# Mutating a minibinder against an AraC-family regulator

The target is an AraC-family transcriptional regulator from Vibrionaceae, possibly just one domain of it.

Target sequence: MKAQFEKVEYAQDSSWQLLIRRLESIPFEWHFHPEFELTLTLNSAGERYIGDTISEYGDYDLVLLGPNIPHTWQSRTSLDSGLEQRVYVLWFDMQWIQEVARLFPECRSVLPC

The site is a largely hydrophobic face of beta strands bordered by loops. The binder, a 74-residue helical miniprotein, lays its third helix across this face.

Starting binder: MEEEILKEARELGRKAMEEGFAKAGLSEDEIEEMLRALRELTKKLPEEYKEKVYEHFLIGVAEEIEKRKKEENR

The predicted pose of the binder on its target:
Amino acid sequence: MKAQFEKVEYAQDSSWQLLIRRLESIPFEWHFHPEFELTLTLNSAGERYIGDTISEYGDYDLVLLGPNIPHTWQSRTSLDSGLEQRVYVLWFDMQWIQEVARLFPECRSVLPC
Amino acid sequence: MEEEILKEARELGRKAMEEGFAKAGLSEDEIEEMLRALRELTKKLPEEYKEKVYEHFLIGVAEEIEKRKKEENR
């Protein structure tokens, strides 16, 4: 599967963009972009595919991605079937700061026991 | 007031990013505390209003990033 380039559109004079998705399920959409991405995923459980790593995620999944790392989520289930899964994606440009990856080394999800 | 909750959410996002810049990152415990605070802000709200809270949290993060970018470009 080849990752697809995703172009992020910004408002004029802004260096960030916020996308809110409400979904019955999160489809596998393997892609990359030069922007950093901070993604909060709610009411969803499944797998994250980041670079060559696959991890499980659950509710309140918060992930910070560096530039040009191929990634996608793929949900297996919602946690409350009466509610949509929600994905809040913040794209931002922080390449002007050296070693930006050290600011948010790896976000952790909070999973119910 | 519900608007105070949105203001708190925005400040939570701003402070998290400010601390990340100041410390060269956040620890796992700091991230979990932030997420717990966010969950507490939304715990008893209607789902529609929870979405606004999450939005404002992320806007707070974005605003701090933009502020830092402008300061570095001066």
């Amino acid at each position: 599967m080849k990752a697809q380039f995703e172009k992020v559109e910004y408002a004029q004079d802004s260096s960030w963009q916020l996308l809110i998705r409400r979904l019955e399920s999160i489809p596998f959409e393997w892609h990359f972009h030069p922007e950093f991405e901070l993604t909060l995923t709610l009411n969803s459980a499944g797998e994250r595919y980041i670079g060559d790593t696959i991890s499980e995620y659950g509710d309140y999944d918060l992930v910070l991605l560096g530039p040009n790392i191929p990634h996608t989520w793929q949900s297996r289930t919602s946690l409350d079937s009466g509610l949509e899964q929600r994905v809040y994606v913040l794209w931002f440009d922080m390449q002007w700061i050296q070693e930006v990856a050290r600011l948010f080394p790896e976000c952790r999800s909070v999973l119910p026991c | 007031m519900e608007e105070e909750i949105l203001k708190e959410a925005r400040e939570l996002g701003r402070k998290a990013m400010e601390e990340g810049f100041a410390k060269a990152g956040l620890s796992e415990d700091e991230i979990e505390e932030m997420l717990r605070a966010l969950r507490e802000l939304t715990k008893k709200l209607p789902e529609e209003y929870k979405e606004k809270v999450y939005e404002h949290f992320l806007i707070g993060v974005a605003e701090e990033i933009e502020k830092r970018k402008k300061e570095e470009n001066r």

Nothing here has been tested at the bench: all structures and effects on binding are computed. Each heading lists one mutant's changes to the binder, and each mutant is compared with the template, the best design up to that point.

## Glutamate 55 to threonine, isoleucine 65 to alanine, glutamate 72 to glutamine

For this mutant, predicted association with the target is strongly disfavored relative to the template. In the template, Glu55 rests on target Ile20, Ile65 on target Phe92 and Met94, and Glu72 on target Trp96. Shortening the first two may cost hydrophobic contact, but the mutant has no reliable pose to show it.

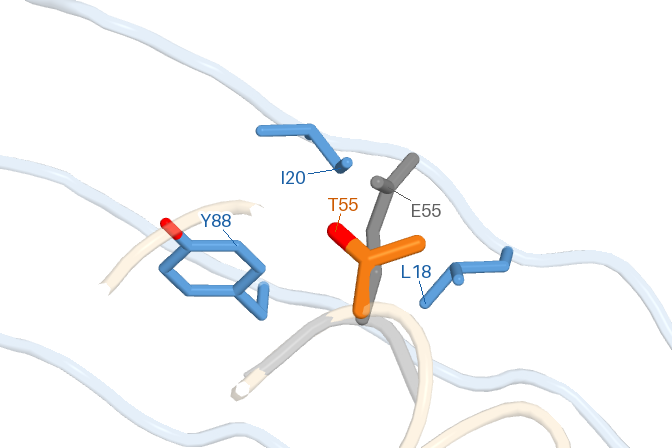
Glutamate 55 to threonine, overlaid on the template's pose near target Leu18, Ile20 and Tyr88, with the old side chain gray, the new one orange and target residues blue. Each close-up shows one of several predicted models, with close polar atoms joined by dashes; the text goes by what most predictions agree on, which may be fewer bonds.

## Alanine 16 to glycine, glutamate 28 to histidine, tyrosine 54 to tryptophan, glutamate 55 to alanine

With these mutations, the binder likely ranks far below the template, and its placement is uncertain. Binder Tyr54 lies against target Leu40, Leu42, Tyr60 and Tyr88 and hydrogen-bonds to Tyr60. Tryptophan lacks its hydroxyl and may fit poorly, while alanine offers target Ile20 less surface. Binder positions 16 and 28 had no steady contacts.

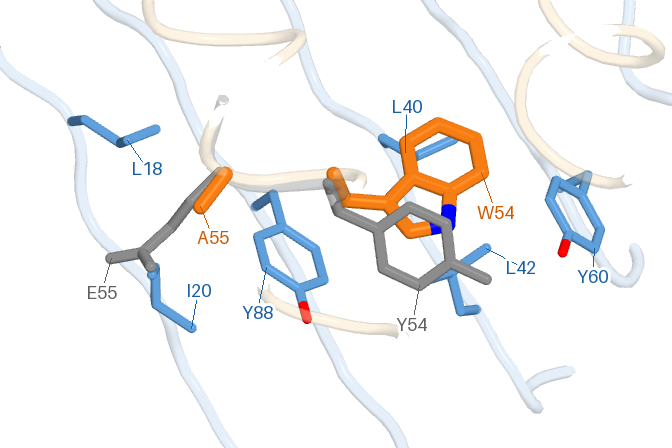
Tyrosine 54 to tryptophan and glutamate 55 to alanine, overlaid on the template's pose near target Ile20, Leu40, Tyr60 and Tyr88.

## Arginine 39 to isoleucine, alanine 62 to glycine

Compared with the template, this pair produces much looser predicted binding, with no dependable pose. Binder Arg39 leans on target Tyr60, and binder Ala62 on target Trp16 and Leu90. Glycine removes a methyl group and makes a helix more flexible, which this template may tolerate poorly.

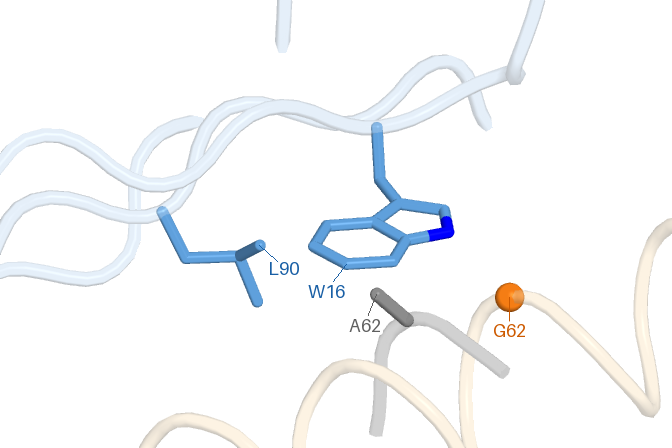
Alanine 62 to glycine, beside target Trp16 and Leu90.

## Alanine 16 to tryptophan, phenylalanine 21 to methionine, leucine 35 to methionine, leucine 58 to tyrosine

With the template as the baseline, these mutations lower predicted affinity and leave the pose unresolved. Binder Leu58 sits among target Leu18, Leu38 and Tyr88, where a tyrosine hydroxyl might be buried without a partner. The methionines also replace binder Phe21, on target Met94 and Ile97, and binder Leu35, on target Leu62.

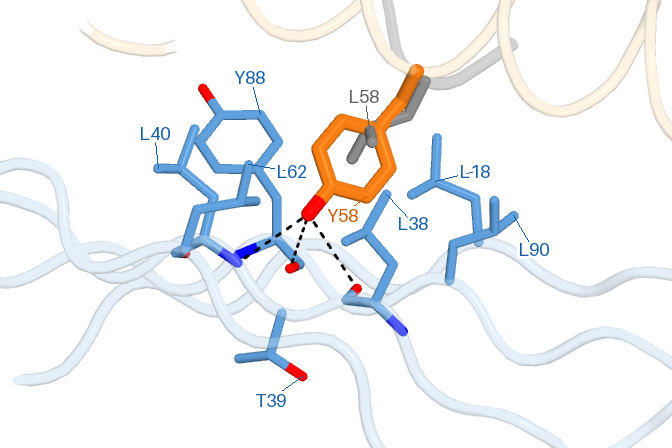
Leucine 58 to tyrosine, among target Leu18, Leu38, Leu40, Tyr88 and Leu90.

## Alanine 24 to leucine, glutamate 28 to aspartate, arginine 39 to isoleucine

Modelled binding strength seems far lower than for the template. Binder Ala24, in a loop, only grazes target Leu103, binder Glu28 has no steady partner, and binder Arg39 meets target Tyr60. No trustworthy pose emerges, and these peripheral contacts do not explain the drop.

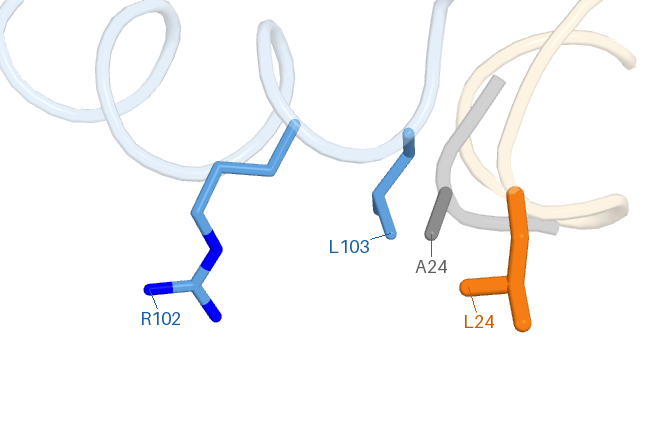
Alanine 24 to leucine, near target Arg102 and Leu103.

## Leucine 58 to isoleucine, alanine 62 to tryptophan

This pair sharply lowers predicted affinity, and the binder finds no convincing placement. Isoleucine branches near the backbone and may fit less well against target Leu18, Leu38 and Tyr88. Tryptophan probably crowds target Trp16 and Leu90, which previously met only a methyl group.

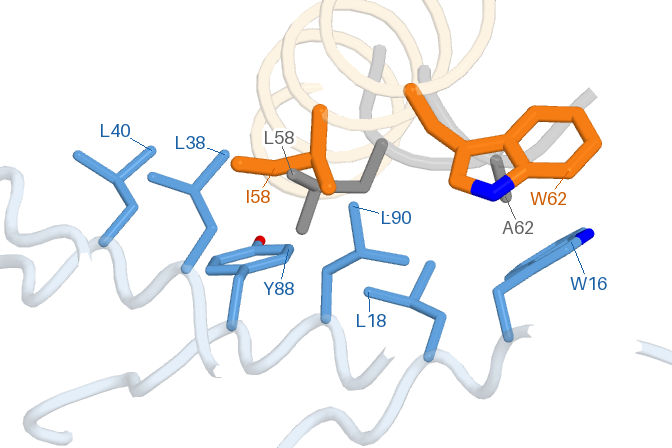
Leucine 58 to isoleucine and alanine 62 to tryptophan, near target Trp16, Leu18, Leu38, Tyr88 and Leu90.

## Glutamate 28 to tyrosine, leucine 58 to aspartate, glutamate 66 to arginine

Predicted association is heavily disfavored relative to the template, and the pose is uncertain. Aspartate would bring a charge into the hydrophobic patch around target Leu18 and Leu38, probably at a high desolvation cost. Arginine also replaces binder Glu66, which hydrogen-bonds to target Ser15 and touches target Trp16.

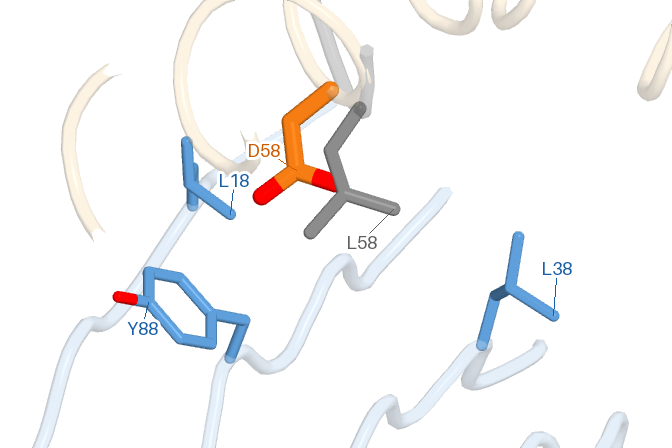
Leucine 58 to aspartate, overlaid on the template's pose near target Leu18, Leu38 and Tyr88.

## Leucine 26 to isoleucine, isoleucine 31 to tyrosine, leucine 58 to glutamate, lysine 69 to arginine

This mutant likely ranks far below the template as a binder and has no settled pose. A carboxylate at binder position 58, facing the target's leucines, is again a plausible cause. Arginine keeps the charge of binder Lys69, which pairs with target Asp93, and binder Leu26 and Ile31 made little or no contact.

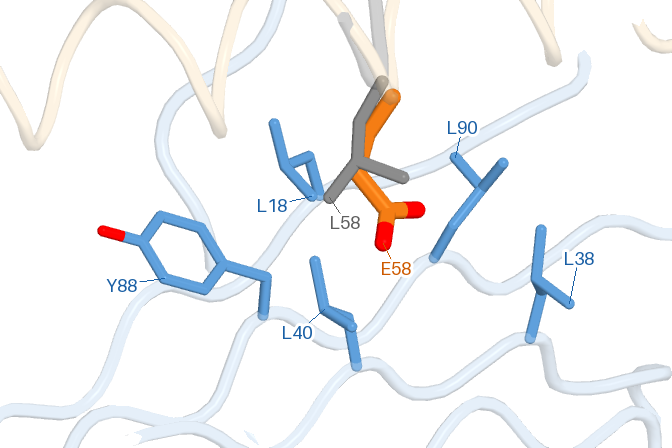
Leucine 58 to glutamate, among target Leu18, Leu38, Leu40, Tyr88 and Leu90.

## Leucine 26 to valine, glutamate 47 to aspartate, alanine 62 to leucine

These mutations produce much looser predicted binding than the template shows, again without a reliable pose. Leucine, like tryptophan, may be too large beside target Trp16 and Leu90. Aspartate also shortens binder Glu47, which touches target Leu83 and forms a salt bridge with target Arg86.

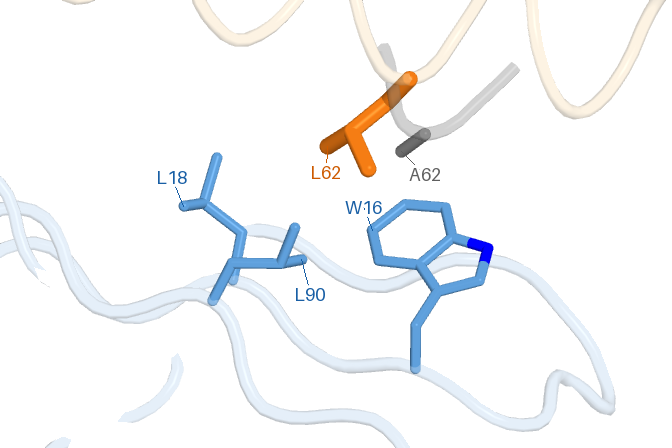
Alanine 62 to leucine, beside target Trp16, Leu18 and Leu90.

## Glycine 20 to phenylalanine, glutamate 72 to valine

Against the template baseline, this pair raises predicted affinity. Binder Gly20 had no steady contact, whereas Phe20 reaches from the first helix to target Leu64. Binder Val72 keeps the contact with target Trp96. The added hydrophobic surface plausibly outweighs the loss of the salt bridge between binder Glu47 and target Arg86. This mutant becomes the template.

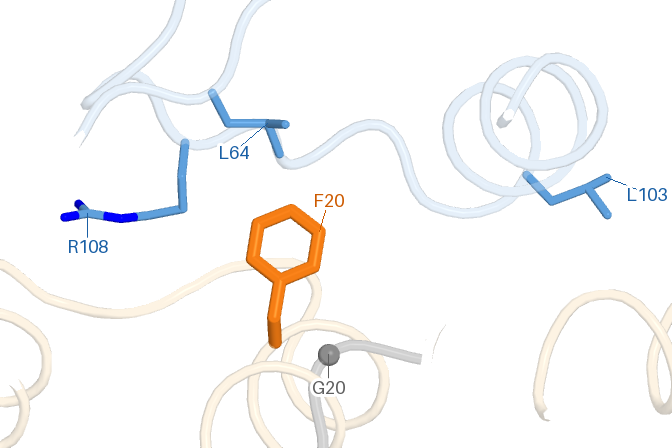
Glycine 20 to phenylalanine, near target Leu64, Leu103 and Arg108.

## Glycine 25 to glutamine, leucine 38 to methionine, threonine 42 to leucine, glutamate 51 to tyrosine

Predicted binding strength seems far lower than for the template, and the placement is doubtful. Binder Glu51 forms salt bridges with target Arg22 and Arg86, which neutral tyrosine cannot replace. That loss is a likely contributor, since the other mutated positions have faint contacts at most.

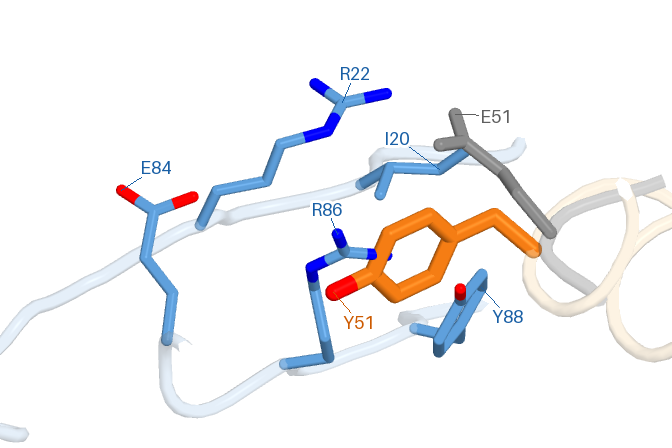
Glutamate 51 to tyrosine, overlaid on the template's pose near target Ile20, Arg22, Arg86 and Tyr88.

## Histidine 56 to asparagine, leucine 58 to phenylalanine, valine 61 to phenylalanine, glutamate 66 to aspartate

Together, these mutations raise predicted affinity. Binder Phe58 keeps leucine's partners and adds target Leu40 and Leu90, while binder Phe61 adds target Phe92 to Leu38 and Leu90. Binder Asp66 hydrogen-bonds to target Trp16 instead of Ser15, and binder Asn56 makes no steady contact.

The pose shifts, bringing binder Phe20 onto target Phe36, Phe92 and Met94 and taking binder Ala62 off target Leu90. The new rings probably fill the hydrophobic face better, though no mutation is tested alone. All four pass into the template.

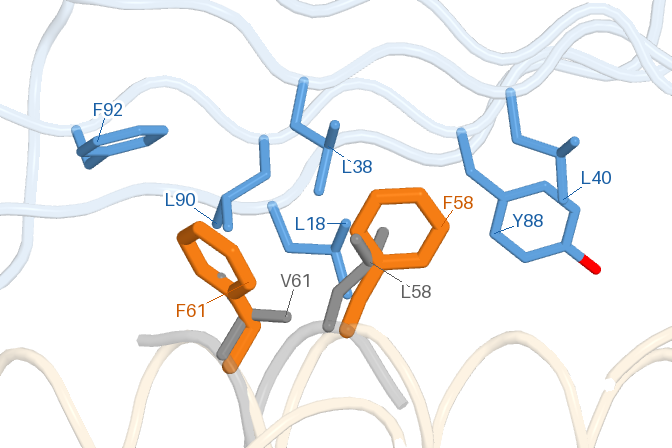
Leucine 58 and valine 61, each to phenylalanine, against target Leu18, Leu38, Leu40, Tyr88, Leu90 and Phe92.

## Methionine 17 to leucine, threonine 42 to glutamate, phenylalanine 61 to leucine

Predicted association is strongly disfavored relative to the template. Binder Leu61 loses target Phe92 and only brushes target Leu38 and Leu90, while binder Leu17 and Phe21 both leave target Met94. Binder Glu42 gains a hydrogen bond to target Tyr60, but the new contacts apparently cannot offset the thinner hydrophobic packing.

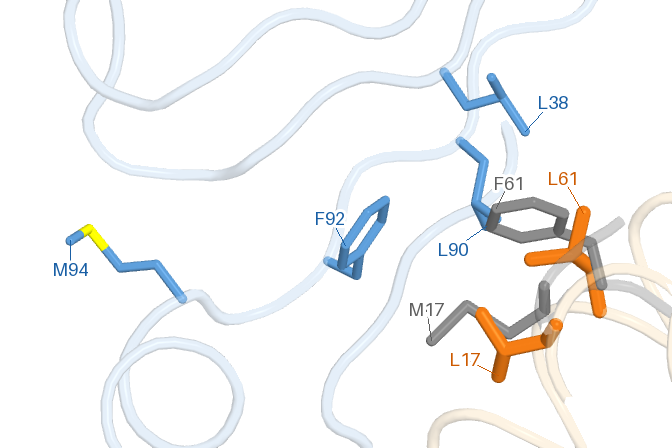
Phenylalanine 61 and methionine 17, each to leucine, near target Leu38, Leu90, Phe92 and Met94.

## Alanine 16 to methionine, arginine 39 to isoleucine, alanine 62 to glycine

With these mutations, the binder likely ranks above the template. Binder Met16 reaches target Leu38, which alanine did not, and binder Ile39 stays on target Tyr60. Binder Gly62 trades packing for a backbone hydrogen bond to target Trp16, perhaps by allowing a closer approach. Binder Phe20 and Ala24 also gain target Phe104.

The same mutations at positions 39 and 62 fared very poorly in the starting binder, so their effect seems to depend on Met16, the intervening mutations, or both. This mutant becomes the template.

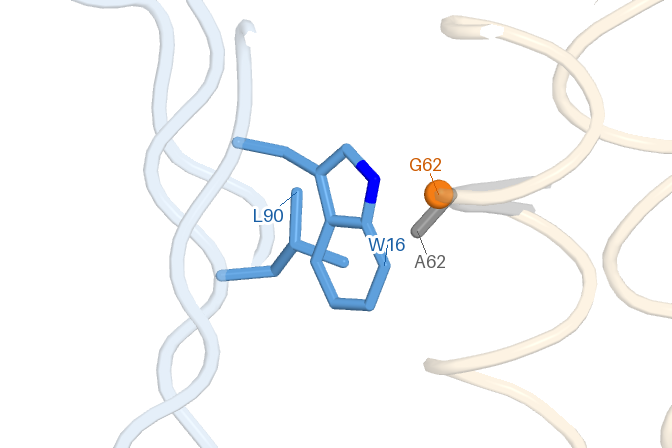
Alanine 62 to glycine, next to target Trp16 and Leu90.

## Glutamate 47 to isoleucine, isoleucine 65 to leucine

This pair produces predicted binding about equivalent to the template's. Binder Ile47 loses target Leu83 and merely packs against target Arg86, without a salt bridge. Binder Leu65 keeps target Trp16 and Phe92 and adds Ser15 and Trp96. The effects may cancel or may both be small, and the template is retained.

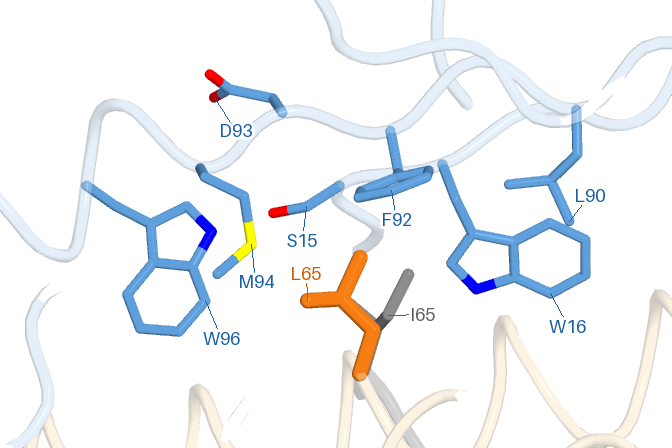
Isoleucine 65 to leucine, near target Ser15, Trp16, Phe92 and Trp96.

## Phenylalanine 20 to histidine, phenylalanine 57 to tryptophan

Relative to the template, these mutations lower predicted affinity. Binder His20 keeps target Leu64 but loses Phe36, Phe92 and Phe104, suggesting that a smaller, polar ring suits this aromatic cluster poorly. Binder Trp57 gains target Leu62, while binder Met16 slips off target Leu38.

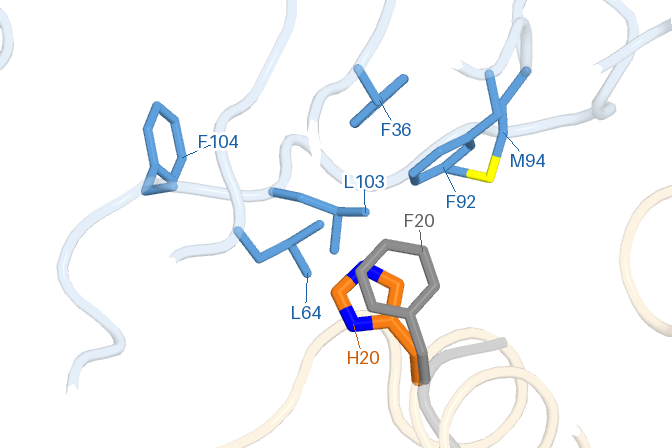
Phenylalanine 20 to histidine, among target Phe36, Leu64, Phe92 and Phe104.

## Isoleucine 31 to methionine, glutamate 55 to aspartate, phenylalanine 58 to tryptophan, arginine 68 to asparagine

Modelled binding strength seems far lower than for the template, with no credible pose. Tryptophan may overfill the space that binder Phe58 occupies between the target's leucines and Tyr88. Contacts of binder Glu55 with target Ile20 and binder Ile31 with target Leu62 are also at risk.

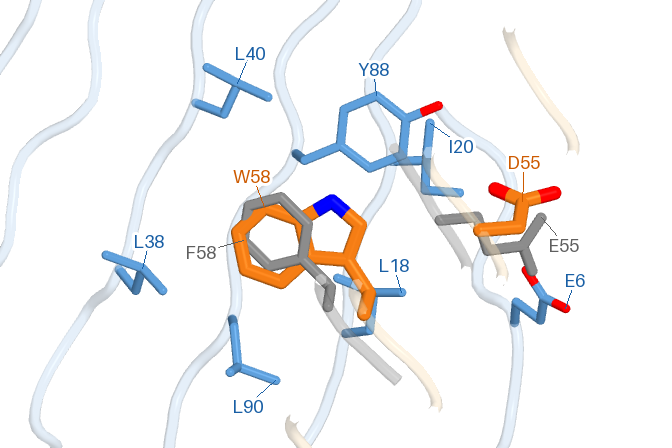
Phenylalanine 58 to tryptophan and glutamate 55 to aspartate, near target Leu18, Ile20, Leu38, Tyr88 and Leu90.

## Alanine 24 to methionine, leucine 35 to glutamate, phenylalanine 58 to valine

These mutations greatly lower predicted affinity. Binder Val58 keeps target Leu18 and Leu90 but loses Leu38, Leu40 and Tyr88, probably leaving the space underfilled. Binder Glu35 places a charge against target Tyr60 and Leu62, and binder Met24 trades target Leu103 and Phe104 for Met94 and Ile97.

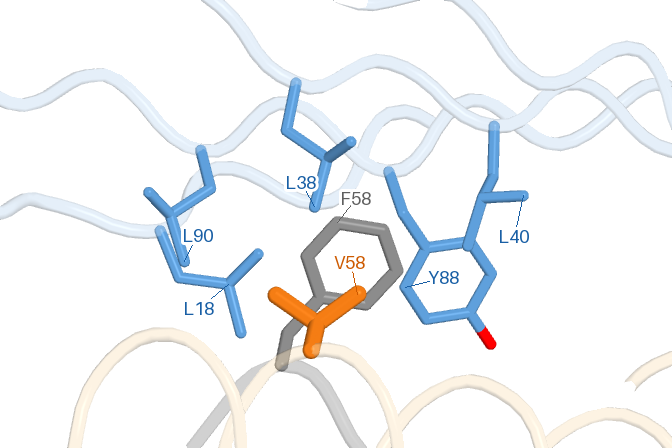
Phenylalanine 58 to valine, among target Leu18, Leu38, Leu40, Tyr88 and Leu90.

## The resulting design

The best design overall is the last template, which carries Met16, Phe20, Ile39, Asn56, Phe58, Phe61, Gly62, Asp66 and Val72. Its interface is confidently modelled, and it is predicted to bind far better than the starting binder.

Final binder: MEEEILKEARELGRKMMEEFFAKAGLSEDEIEEMLRALIELTKKLPEEYKEKVYENFFIGFGEEIDKRKKEVNR

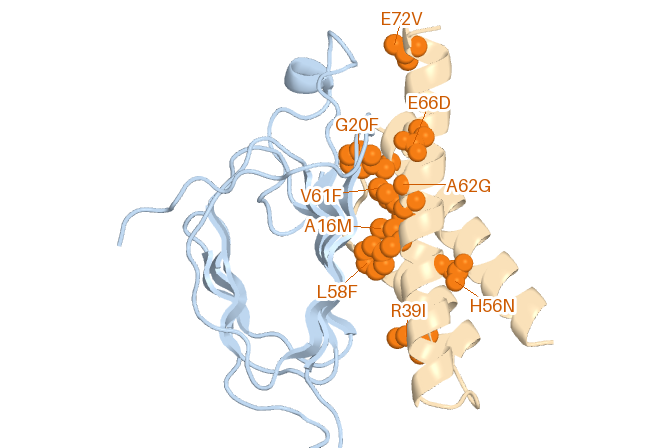
The final complex, with the target pale blue, the binder pale orange and side chains that differ from the start as orange spheres.

## What the predictions favor

Because mutations came in groups, each preference is an inference. Above all, the predictions favor well-fitted hydrophobic side chains: phenylalanine at binder positions 58 and 61, over target Leu38, Tyr88, Leu90 and their neighbors, and at binder position 20, against target Phe36, Leu64, Phe92 and Phe104. Binder Met16, Met17, Phe21, Leu35 and an isoleucine or leucine at 65 extend this packing.

Around that core, they favor binder Tyr54 hydrogen-bonded to target Tyr60, binder Glu51 paired with target Arg22 and Arg86, and a small residue at binder position 62 beside target Trp16. They disfavor charged, beta-branched, hydroxyl-bearing or oversized side chains at binder position 58, bulk at 62, a polar ring at 20, and shorter side chains at 55.